Minibinder substitutions against tRNA(His) guanylyltransferase

The target is a eukaryotic tRNA(His) guanylyltransferase.

Target sequence: MAKSMYEYVKTFEIPDVICPNTWIIVRIDGKTFHKLVDVHKFKKPNDERGLNLMNKAAKTVLKELHDIIFAYGQSDEFSFIFDRNTKLYNRRQSKILTNVCSLFTSSFVFFWKNYFPDDDLQYPPSFDGRVISIPTNKNLRDYLSWRQTDCHINNLYNTTFWALVQQKGSTPKEAEERIRDTVSAEKNEILFSEFNINYNNVEQQFRKGTFIIRNKVHKQMVTLDDFIEEEKGLYISFCDIIGNKLWKQNPHILGED

Starting binder sequence: GDEEEKEIGAFLQALDGVSPEKIEKVLKGVKQLKAVPDDDEAVYEVFKKFSDEELMYIFLILRNTSGDNEKLVEMIYDYIFN

All structures and effects described here come from computational prediction of the interface, and none is measured.

1. Tyrosine in place of Met56, in helix 4 of the binder, ranks far worse than the starting sequence. The methionine lies against Trp146 and Thr149 on a target helix, whereas the tyrosine variant cannot be placed reliably on the target. Either the larger ring or its hydroxyl could be responsible, and this trial does not separate them. The starting design remains the parent sequence.

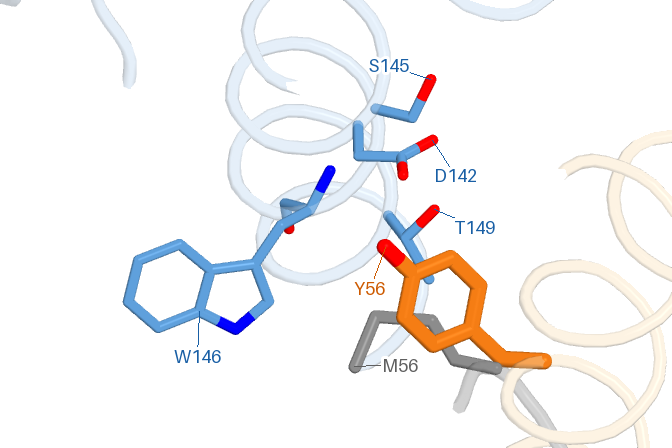
Tyrosine (orange) in place of Met56 (gray), with target residues Asp142, Ser145, Trp146 and Thr149 in blue. Here and below, any dashes link polar atoms that lie close in one sampled model; a bond that most other predictions lack is treated as absent in the text.

2. With valine in place of Leu15 in helix 1, the binder comes out behind in the prediction. Leucine touches the target's Trp146, and the variant has no dependable binding pose. Valine is shorter and less suited to a helix, so it may lose reach or unsettle the local backbone. Leu15 stays.

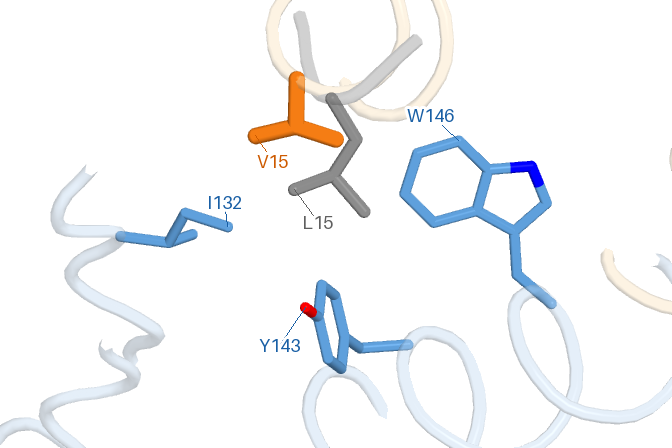
Valine in place of Leu15, with the variant laid onto the earlier design's pose beside target residues Ile132, Tyr143 and Trp146.

3. Phenylalanine in place of Met56 is predicted to stabilize the complex greatly. It keeps methionine's contacts with target Trp146 and Thr149 and also reaches Ser145. A flat, nonpolar ring plausibly covers this patch more fully, which suggests that tyrosine's difficulty lies in its hydroxyl. Phe56 enters the parent sequence.

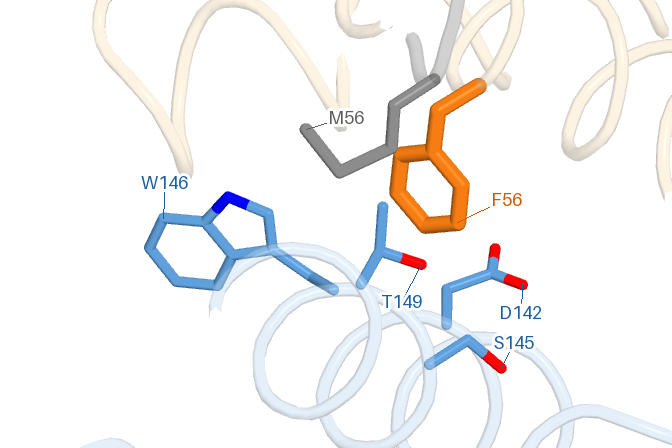
Phenylalanine in place of Met56, near Asp142, Ser145, Trp146 and Thr149 of the target.

4. Isoleucine in place of Phe81, in helix 5, is strongly disfavored by the calculation. The phenylalanine spans target Thr149, His152 and Ile242, while isoleucine meets only His152. The hydrogen bond from the backbone of binder Ile80 to His152 also disappears, so the ring probably both fills this site and holds the end of the helix in position. Phe81 is retained.

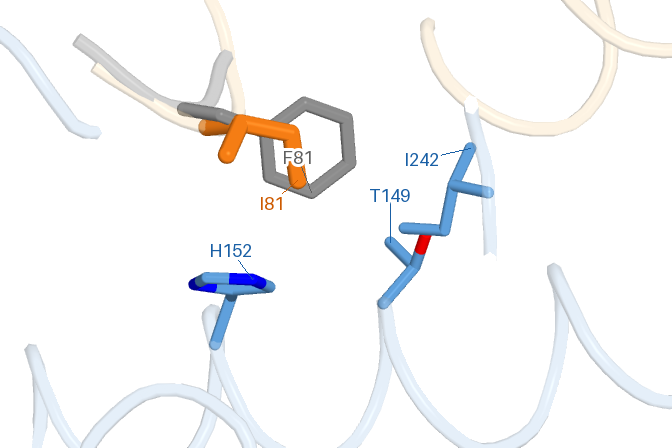
Isoleucine in place of Phe81, shown with target Thr149, His152 and Ile242.

5. Putting tyrosine in place of Asn64, in helix 4, leaves the variant far behind the parent sequence in the prediction. Asparagine forms a hydrogen bond with the target's Asp142, and no reliable arrangement emerges for the variant. Tyrosine can also donate a hydrogen bond, but its much longer side chain may not fit where the small amide does. The substitution is dropped.

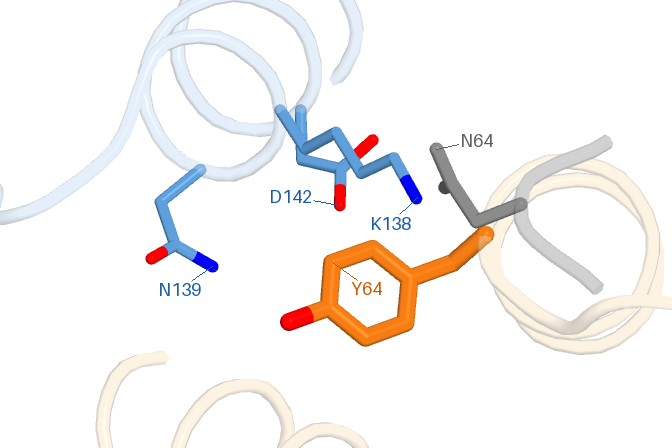
Tyrosine in place of Asn64, alongside target Lys138, Asn139 and Asp142.

6. Tyrosine in place of Leu60, also in helix 4, is predicted to destabilize the complex severely. Leucine rests against target Asp142. The variant's placement is too uncertain to give contacts, though a bulky ring could crowd the approach between the binder and target helices. The parent sequence keeps Leu60.

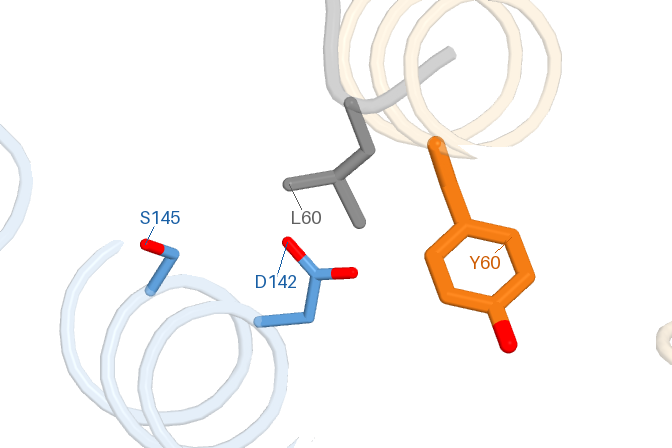
Tyrosine in place of Leu60, with the target's Asp142 and Ser145.

7. Leucine in place of Asp16, in helix 1, ranks far better. In the parent sequence, the aspartate both touches target Trp146 and hydrogen-bonds to it. Leucine keeps the contact without the bond, and the binder's neighboring Leu15 ceases to touch Trp146. A nonpolar surface against the indole ring appears to outweigh these losses, perhaps because no charge has to be partly removed from water. Leu16 is carried forward.

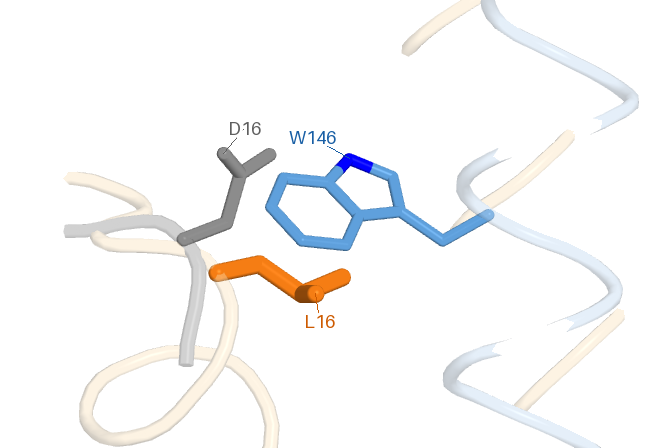
Leucine in place of Asp16, next to target Trp146.

8. With asparagine in place of Leu16, the design ranks far worse. Both side chains contact the target's Trp146, so the contact alone does not explain the gap. Asparagine is neutral but polar, and the result suggests that this position benefits from hydrophobic character beyond the mere absence of charge. Leu16 remains.

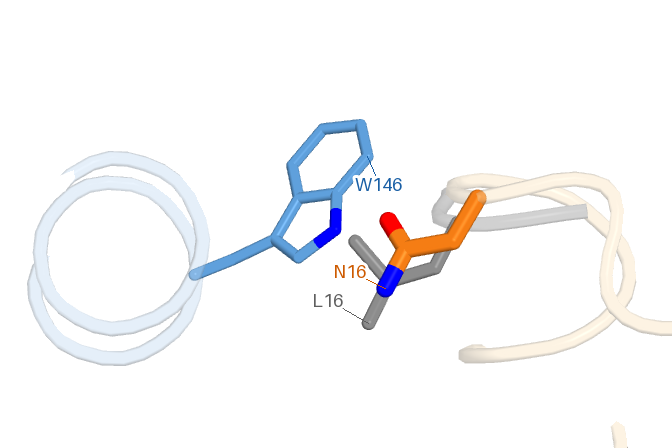
Asparagine in place of Leu16, next to target Trp146.

9. Leucine in place of Asp52, in helix 4, is disfavored by the calculation. Aspartate sits against target Ile153, Val183 and Ser184, with hydrogen bonds to both the backbone and the side chain of Ser184. Leucine still touches Ile153 and Ser184, but it loses Val183 and cannot supply those bonds. Their loss is the likely cost, and Asp52 is kept.

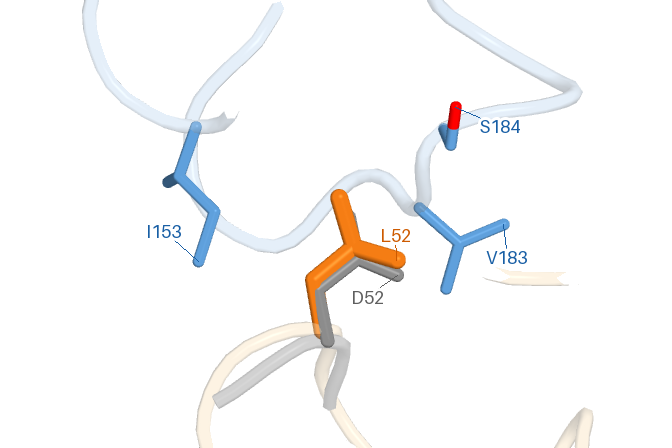
Leucine in place of Asp52, with Ile153, Val183 and Ser184 of the target.

10. Tyrosine in place of Phe56 comes out far behind in the prediction. Phenylalanine's fit against target Ser145, Trp146 and Thr149 gives way to an uncertain pose. Only a hydroxyl distinguishes the two residues, which supports the inference that the site lacks either room or a suitable partner for that group. The parent sequence is unchanged.

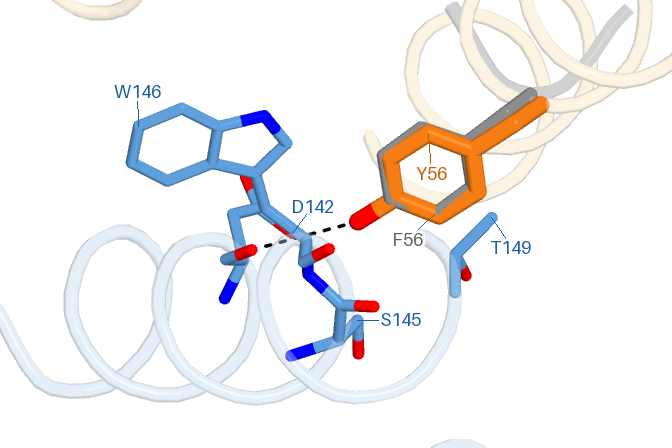
Tyrosine in place of Phe56, beside target Asp142, Ser145, Trp146 and Thr149.

11. Glutamine in place of Phe56 is predicted to destabilize the complex substantially. Again the binder has no trustworthy placement to compare with the ring's contacts at target Ser145, Trp146 and Thr149. Glutamine has roughly methionine's length, but its polar amide is probably costly to bury here. It is not adopted.

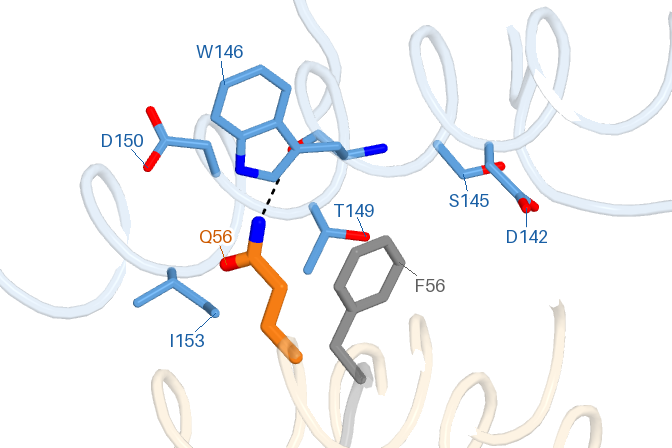
Glutamine in place of Phe56, with target Asp142, Ser145, Trp146, Thr149, Asp150 and Ile153.

12. A variant with valine in place of Phe56 ranks much worse than the parent sequence. Valine holds on to target Thr149 but no longer meets Ser145 or Trp146. Being nonpolar thus seems insufficient at this position without the size to reach across the patch. Phe56 stays.

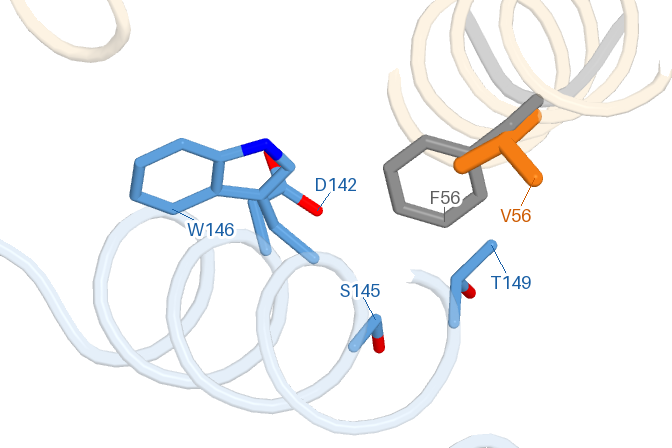
Valine in place of Phe56, near target Asp142, Ser145, Trp146 and Thr149.

13. Tyrosine in place of Glu53, in helix 4, is favored by the calculation. Glutamate only grazes target Ile153, whereas tyrosine settles against it and forms a hydrogen bond with target Asp150. Here both the ring and the hydroxyl find partners, and removing a negative charge near Asp150 may help as well. Tyr53 joins the parent sequence.

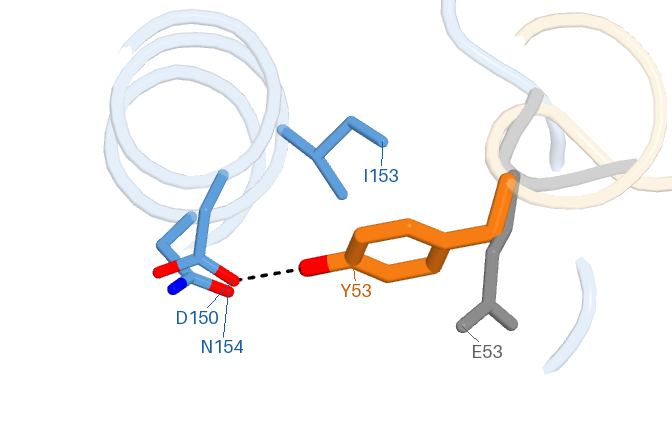
Tyrosine in place of Glu53, shown with target Asp150, Ile153 and Asn154.

14. Threonine in place of Ile8, in helix 1, ranks about level with the parent sequence. Neither residue makes a consistent contact with the target, which probably explains why a smaller, more polar side chain matters little. Ile8 is retained.

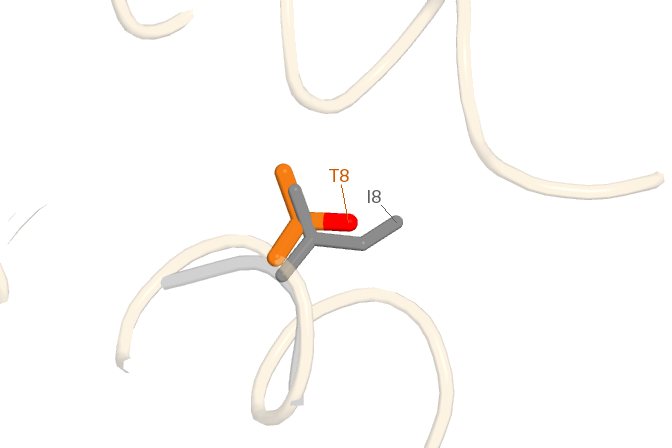
Threonine in place of Ile8, with no target residue close enough to be drawn.

15. Proline in place of Leu16 is heavily disfavored by the calculation. Proline still touches target Trp146, but other helix 1 contacts vanish: binder Phe11 leaves target Asn139, and binder Leu15 leaves target Ile134 and Tyr143. Proline lacks the backbone amide hydrogen used in helical hydrogen bonding, so a distorted or shifted helix is a reasonable explanation. Leu16 is kept.

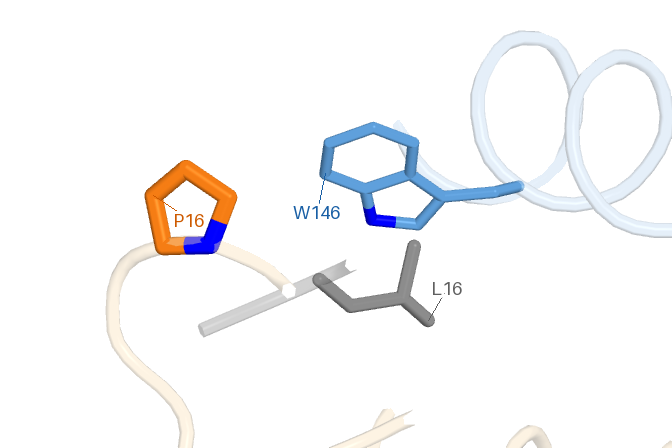
Proline in place of Leu16, with the old binder laid onto the new pose beside target Trp146.

The best design combines leucine in place of Asp16, tyrosine in place of Glu53 and phenylalanine in place of Met56. It ranks far better than the starting sequence, and its interface is predicted with confidence.

Final binder sequence: GDEEEKEIGAFLQALLGVSPEKIEKVLKGVKQLKAVPDDDEAVYEVFKKFSDYELFYIFLILRNTSGDNEKLVEMIYDYIFN

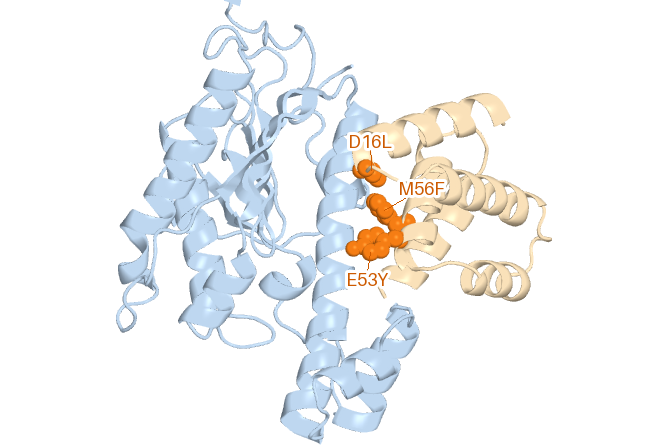
The whole final complex, with the target in pale blue, the binder in pale orange and the side chains that differ from the start as orange spheres.

The predictions favor a binder that covers the target's helical surface around Trp146 and Thr149 with well-fitted nonpolar side chains. Among the residues tried, that means phenylalanine at binder position 56, leucine at 16, and phenylalanine at 81, where the ring extends to target His152 and Ile242. Leucine is also preferred to valine at position 15, which in the final model meets target Ile134 and Tyr143.

Around this core, the calculation favors polar groups with specific partners: binder Asp52 with target Ser184, binder Tyr53 with target Asp150, and binder Asn64 with target Asp142. The final model also has a salt bridge from binder Arg63 to Asp142, and binder Phe59 and Tyr77 against target Ile242, although no trial tests these positions.

The substitutions to avoid, according to the predictions, are a polar or small side chain at 56, a polar residue or proline at 16, isoleucine at 81, and leucine at 52. Tyrosine depends on its surroundings: it is favored at 53, where its ring and hydroxyl both engage the target, and strongly disfavored at 56, 60 and 64.